Scientist: The target is a PAS sensor protein from Methyloceanibacter.

Target sequence: MHLVDIAERILSETSEAILYADQDGVIRLWNGGCERMFGFAAREAVGRPLDIIIPTNLRARHRQGYSNTVRTGVTRYAAGALLSVPAIRKDGARISIEFSITPFRSAEGKIVGMAAIIRDVSERFAEIKRLKRQLVDSTTPD

Starting minibinder: SKEEMIIKFLIQLALPYYIYKKFGVSRENFERLAREEAKKYDKLLGSGTPEDFVEKFLEIIKKQ

Co-folded model of the target and the binder:
């Protein structure tokens, strides 16, 4: 079995959501984890911009940040840092995701794409909101 | 949890290798990331190639 075939199998079989986008933010890799998490099949997502999972009001900010990172060659976050942001599914449902980014570079050092490993943290955030609401309600005068 | 950790390590090696082989992105990404992971496992990469490390890592997993 060739190593590339083993790699493809692992990426397709993992429960982790994994994507790769090129320097223009166009999706090139979209694994089974992404299909389950976001609702887009790979054939629907590959070739489309990352915007498809980003809430409309945040798309311009995300595009600017992505473009700045590609242009400068510097990620804004420390290695291993987790980013927590809202995302949207194909059906329009809002979810909260946590992810880390790995930049990919040409031989000349220019960023040509970024990979992300993504987790859905919606239940964690929903539980936190419930607990905060309960605390506020129990301490609210009148 | 041990199995989950092993799968995550493979994803971090498999992902850069797949991107290199399927999209033609520089092999340097795979080499750098493989060397970083190899350090965590007491120099399994040694004098071998990054592909050798991945194969050795898969063998370790199979013995689990």
């Amino acid at each position: 079995m060739h190593l590339v075939d083993i790699a493809e199998r692992i990426l397709s079989e993992t429960s982790e959501a994994i994507l790769y986008a090129d320097q223009d933010g166009v999706i090139r890799l979209w694994n089974g984890g992404c299909e389950r998490m976001f609702g887009f099949a790979a054939r629907e997502a590959v070739g489309r911009p990352l915007d498809i999972i980003i809430p409309t009001n945040l798309r311009a900010r995300h595009r600017q940040g992505y473009s700045n990172t590609v242009r400068t060659g510097v990620t804004r976050y420390a290695a291993g840092a987790l980013l927590s942001v809202p995302a949207i599914r194909k059906d329009g449902a809002r979810i909260s995701i946590e992810f880390s980014i790995t930049p990919f570079r040409s031989a000349e050092g220019k960023i040509v794409g970024m990979a992300a490993i993504i987790r859905d943290v919606s239940e964690r955030f929903a539980e936190i909101k419930r607990l905060k609401r309960q605390l506020v309600d129990s301490t609210t005068p009148d | 949890s041990k199995e989950e950790m092993i799968i995550k390590f493979l994803i971090q090696l498999a992902l850069p290798y797949y991107i290199y082989k399927k999209f033609g992105v520089s092999r340097e990404n795979f080499e750098r990331l493989a060397r970083e992971e190899a350090k965590k496992y007491d120099k399994l990469l040694g004098s071998g190639t990054p592909e050798d490390f991945v194969e050795k890592f898969l063998e370790i997993i199979k013995k689990q």

Colleague: The structures and effects on binding are all predictions, not measurements, and may be mistaken.

Scientist: What does the mutation P16→I do in the binder's first helix?

Colleague: P16→I is predicted to improve binding greatly, and this design becomes the parent. Both side chains rest on the target's F104, but isoleucine has the backbone NH that proline lacks, so it may make a better helix. Elsewhere, binder Q12 gains a hydrogen bond to target T102, and binder L15 and Y18 reach target I117 and V4 respectively, while binder V25 leaves target V112.

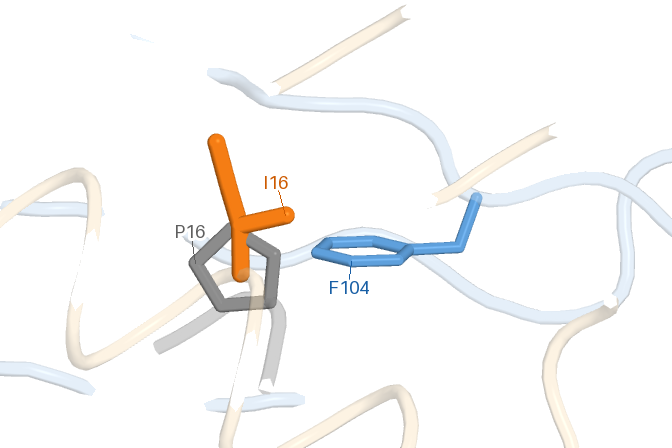
P16→I beside target F104, with the old side chain gray, the new one orange and target residues blue. Here and below, any dashes link polar atoms that lie close in one sampled model; the text goes by what most predictions agree on, which may be fewer bonds.

Scientist: How about L15→Y with K21→Q, in the same helix?

Colleague: Together they are predicted to impair binding severely, so the parent stays. Tyrosine keeps leucine's contacts with target L11, I18, A115 and I117, adds F104 and hydrogen-bonds to T102, which loses its bond to binder Q12. Position 21 meets target V4 either way. The ring may be too bulky for this hydrophobic patch, though the two mutations aren't tested separately.

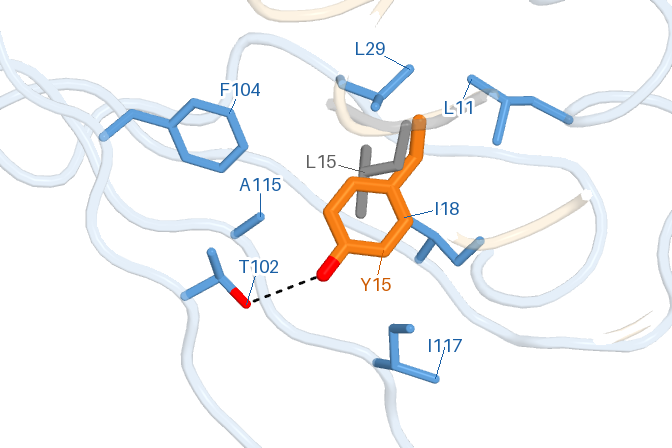
L15→Y among target L11, I18, T102, F104, A115 and I117.

Scientist: And Y18→N, a turn along from position 15?

Colleague: Binding is predicted to be greatly impaired. Tyrosine lies across target V4, E8, L11 and L29, whereas the asparagine variant can't be placed reliably. A short polar side chain probably cannot cover the surface that the ring does.

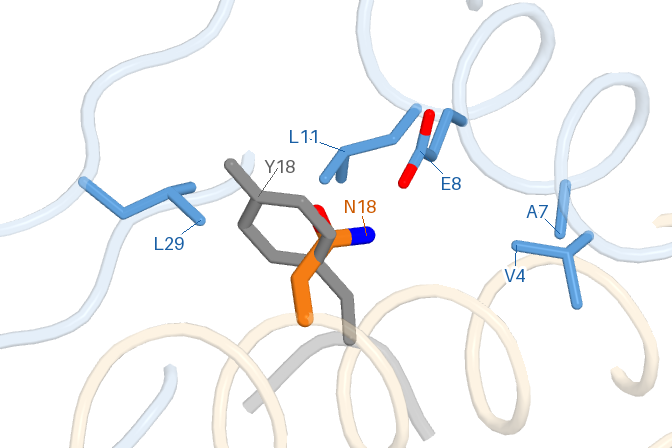
Y18→N with target V4, A7, E8, L11 and L29.

Scientist: Back at position 15, what comes of L15→Q?

Colleague: It is predicted to impair binding sharply. Leucine nestles among target L11, I18, A115 and I117, and with glutamine no dependable bound arrangement emerges. Burying an amide among nonpolar side chains likely costs hydrogen bonds to water without replacing them.

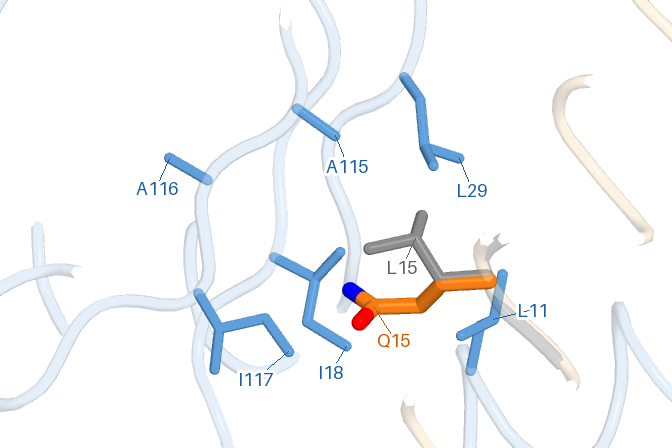
L15→Q laid onto the parent's pose, near target L11, I18, A115 and I117.

Scientist: What happens with Q12→R in the first helix and E51→S in the third?

Colleague: The pair is predicted to improve binding, and both pass into the new parent. Position 12 trades its hydrogen bond to target T102 for a salt bridge with E16 and contact with I117. Binder S26 also gains a backbone-to-backbone hydrogen bond with target R105 and touches S106. Position 51 has no lasting target contact before or after, so arginine's charge and reach are the likelier explanation, although this round doesn't isolate them.

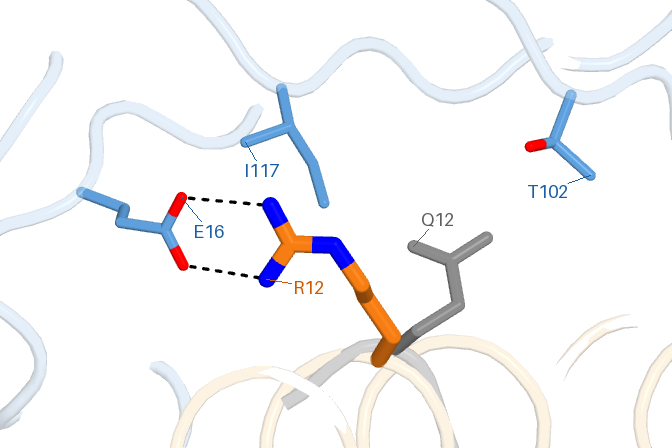
Q12→R with target E16, T102 and I117.

Scientist: How does Y17→K fare in the first helix?

Colleague: The prediction is heavily impaired binding, so it is dropped. Tyrosine covers L3 and V4 on the target's helix, while the lysine variant's placement is uncertain. A flexible, charged side chain seems a poor substitute for a ring against those hydrophobic residues.

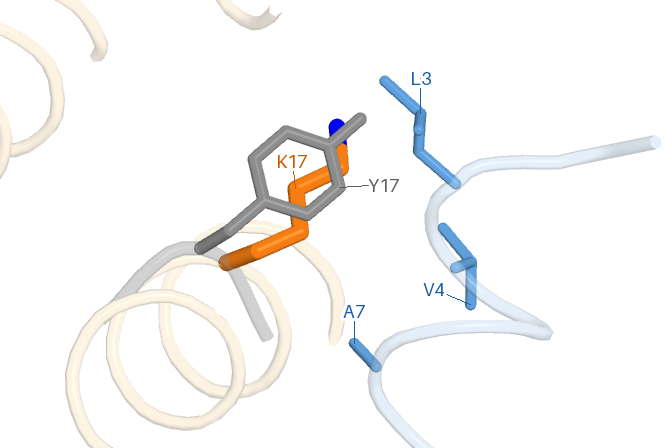
Y17→K near target L3, V4 and A7.

Scientist: Take I19→A in that helix, along with S47→T in a loop.

Colleague: Predicted binding is about the same, and neither is kept. Isoleucine touches target Y20 and F104; alanine retains only F104, while binder A14 picks up target L11. Position 47 holds no stable contact in either form. The contact between binder 19 and target Y20 appears dispensable here.

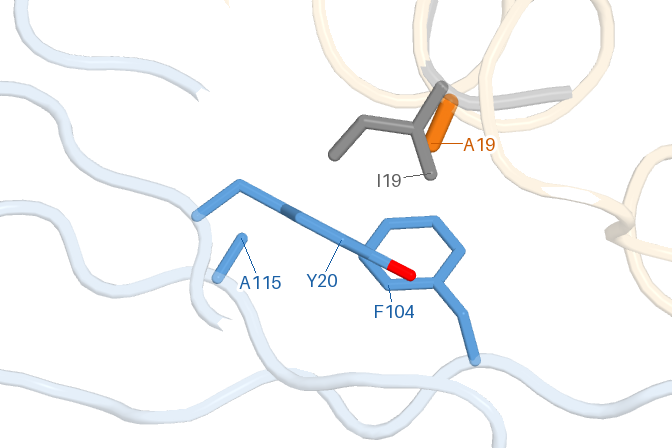
I19→A with target Y20, F104 and A115.

Scientist: What about Q64→E, at the binder's C-terminus?

Colleague: It makes no real difference to predicted binding. Glutamine has no settled partner and glutamate only grazes target L3, which offers a charge nothing to pair with. The parent stands.

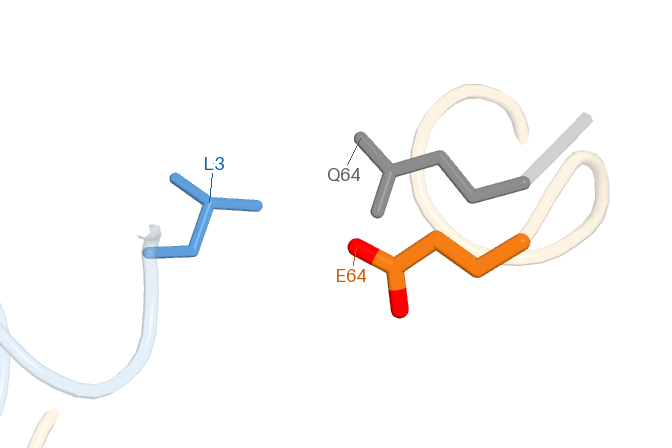
Q64→E near target L3.

Scientist: And A34→S in the second helix, with T49→I in the third?

Colleague: Binding is predicted to stay level, so these aren't carried forward. Neither position engages the target consistently, before or after, which may be why their changes in polarity matter little.

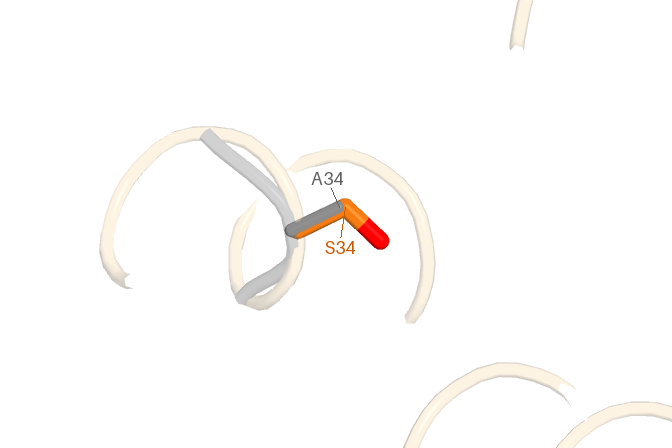
A34→S, with no target residue close enough to draw.

Scientist: What do R12→A and the loop mutation F23→L do together?

Colleague: They are predicted to impair binding greatly. Alanine gives up the salt bridge to target E16 and the contact with I117, while leucine still meets target Y20 and R28 as phenylalanine does. Binder L15 also loses target I117, binder Y18 loses target V4, and binder S26 loses its backbone bond to target R105. Removing arginine plausibly loosens the wider interface, but the smaller side chain at 23 could contribute.

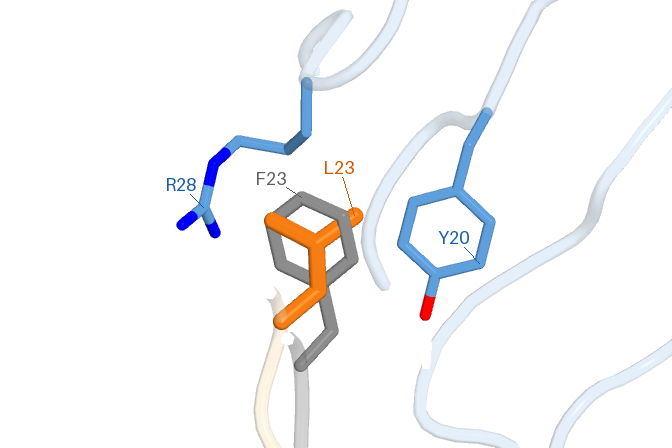
F23→L beside target Y20 and R28.

Scientist: How about V25→P in that loop and R32→A in the second helix?

Colleague: Predicted binding hardly moves, and the parent is retained. Proline sits on target F104 just as valine does, and binder N29 now touches it too. Alanine removes a positive charge close to target R105, which might be expected to help; the contacts don't explain why no gain follows.

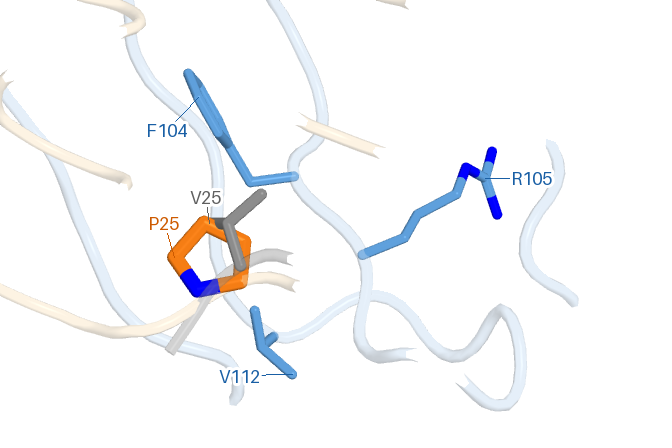
V25→P with target F104, R105 and V112.

Scientist: What does S47→T do alone?

Colleague: It leaves predicted binding essentially unchanged and isn't adopted. Neither serine nor threonine has a steady hold on the target, though binder F57 slips off target L3. This suggests that S47→T isn't hiding a cost of I19→A in the earlier pair.

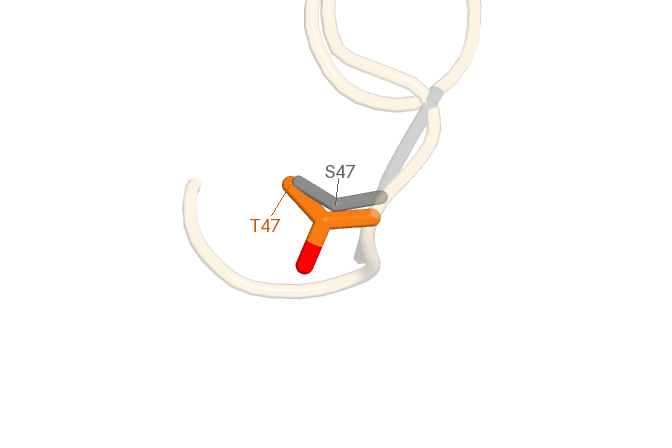
S47→T, with no target residue near enough to show.

Scientist: And S26→W, in the loop after the first helix?

Colleague: The variant is predicted to bind about as well as the parent, so serine stays. Tryptophan keeps the contacts with target S106 and A107 but lacks the backbone hydrogen bond to R105. Its larger surface may offset that loss, or the bond may matter little.

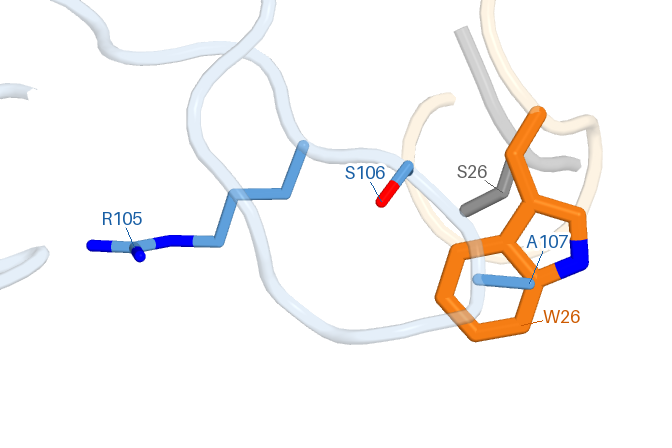
S26→W alongside target R105, S106 and A107.

Scientist: What follows from M5→L, early in the first helix?

Colleague: No appreciable change in binding is predicted, and it is set aside. Neither methionine nor leucine makes persistent contact with the target, so this conservative swap probably leaves the interface alone.

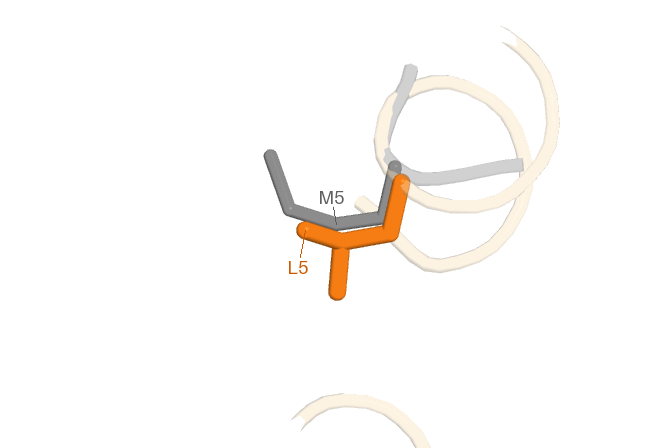
M5→L, with no target residue within drawing range.

Scientist: How does R12→M with F23→Y compare with the parent?

Colleague: That combination is predicted to impair binding. Methionine leans on target T102, replacing arginine's contacts with E16 and I117, while tyrosine stays against target Y20 and R28. Both rounds that remove this arginine fare worse, which fits a useful salt bridge, but both also alter position 23, so the cause remains unproven.

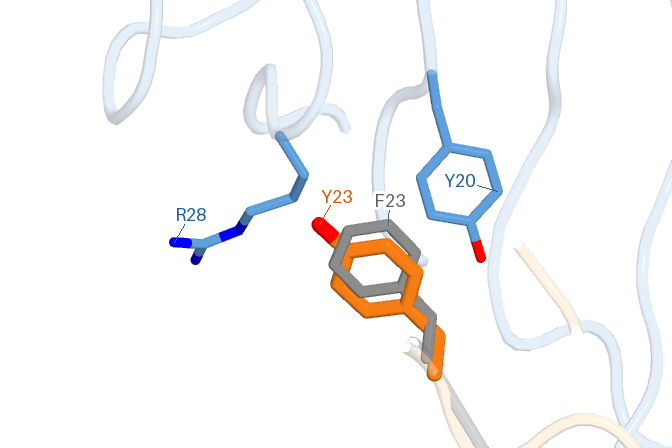
F23→Y beside target Y20 and R28.

Scientist: What about I16→F in the first helix with N29→D in the second?

Colleague: Binding is predicted to hold steady, and the parent remains. Phenylalanine keeps target F104 and adds T102. Aspartate preserves asparagine's contact with target R105 and the hydrogen bond to its backbone, and adds F104. Meanwhile, binder L15 loses target A115, so gains and losses may cancel.

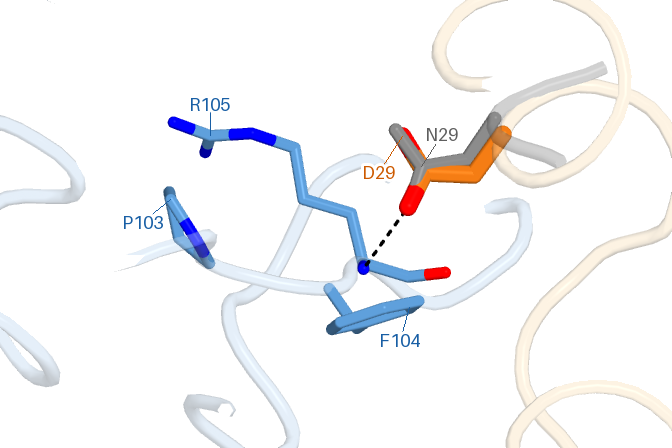
N29→D with target P103, F104 and R105.

Scientist: And Y17→F?

Colleague: It is predicted to be neutral for binding and isn't kept. Phenylalanine covers target L3 and V4 as tyrosine does, although binder K22 loses touch with V4. Set beside the lysine result, this suggests that the ring matters and its hydroxyl is optional.

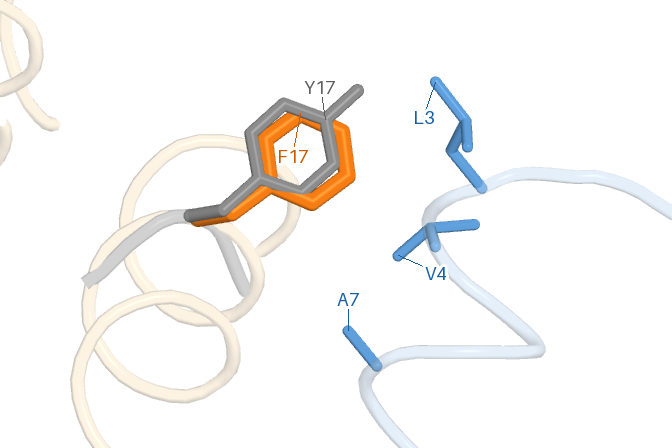
Y17→F near target L3, V4 and A7.

Scientist: Which design comes out best overall?

Colleague: The one carrying P16→I, Q12→R and E51→S. It is predicted to bind far better than the starting design, and its interface is modelled with confidence.

Final sequence: SKEEMIIKFLIRLALIYYIYKKFGVSRENFERLAREEAKKYDKLLGSGTPSDFVEKFLEIIKKQ

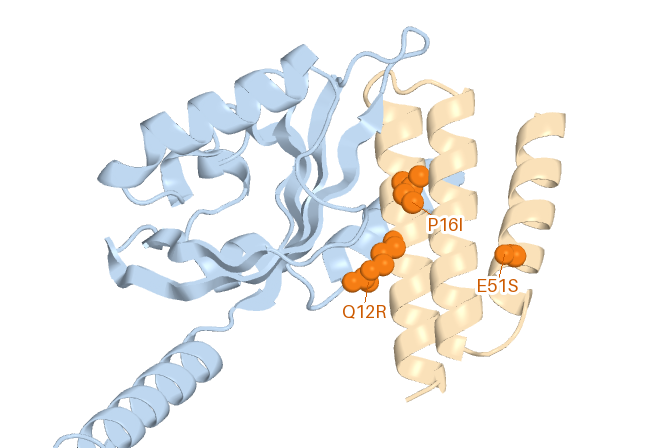
The whole final complex, with the target pale blue, the binder pale orange and side chains that differ from the start as orange spheres.

Scientist: So what does this target want from a binder?

Colleague: The predictions favor a largely hydrophobic face on the binder's first helix, spanning the target's helix and strands. That means leucine at 15 against target L11, I18, A115 and I117, and isoleucine at 16 on target F104, where phenylalanine also seems acceptable. They favor an aromatic ring at 17 over target L3 and V4, and tyrosine at 18, which in the final model lies on target V4 and L11 and hydrogen-bonds to E8. Around that core, they prefer arginine at 12, paired with target E16, together with phenylalanine at 23 against target Y20 and R28.

The choices to avoid are proline at 16, glutamine at 15, lysine at 17 and asparagine at 18, and probably also tyrosine at 15 or losing the charge at 12. Binder positions 19, 25, 26, 29 and 32 tolerate the substitutions tried, while mutations confined to positions away from the interface bring no predicted gain.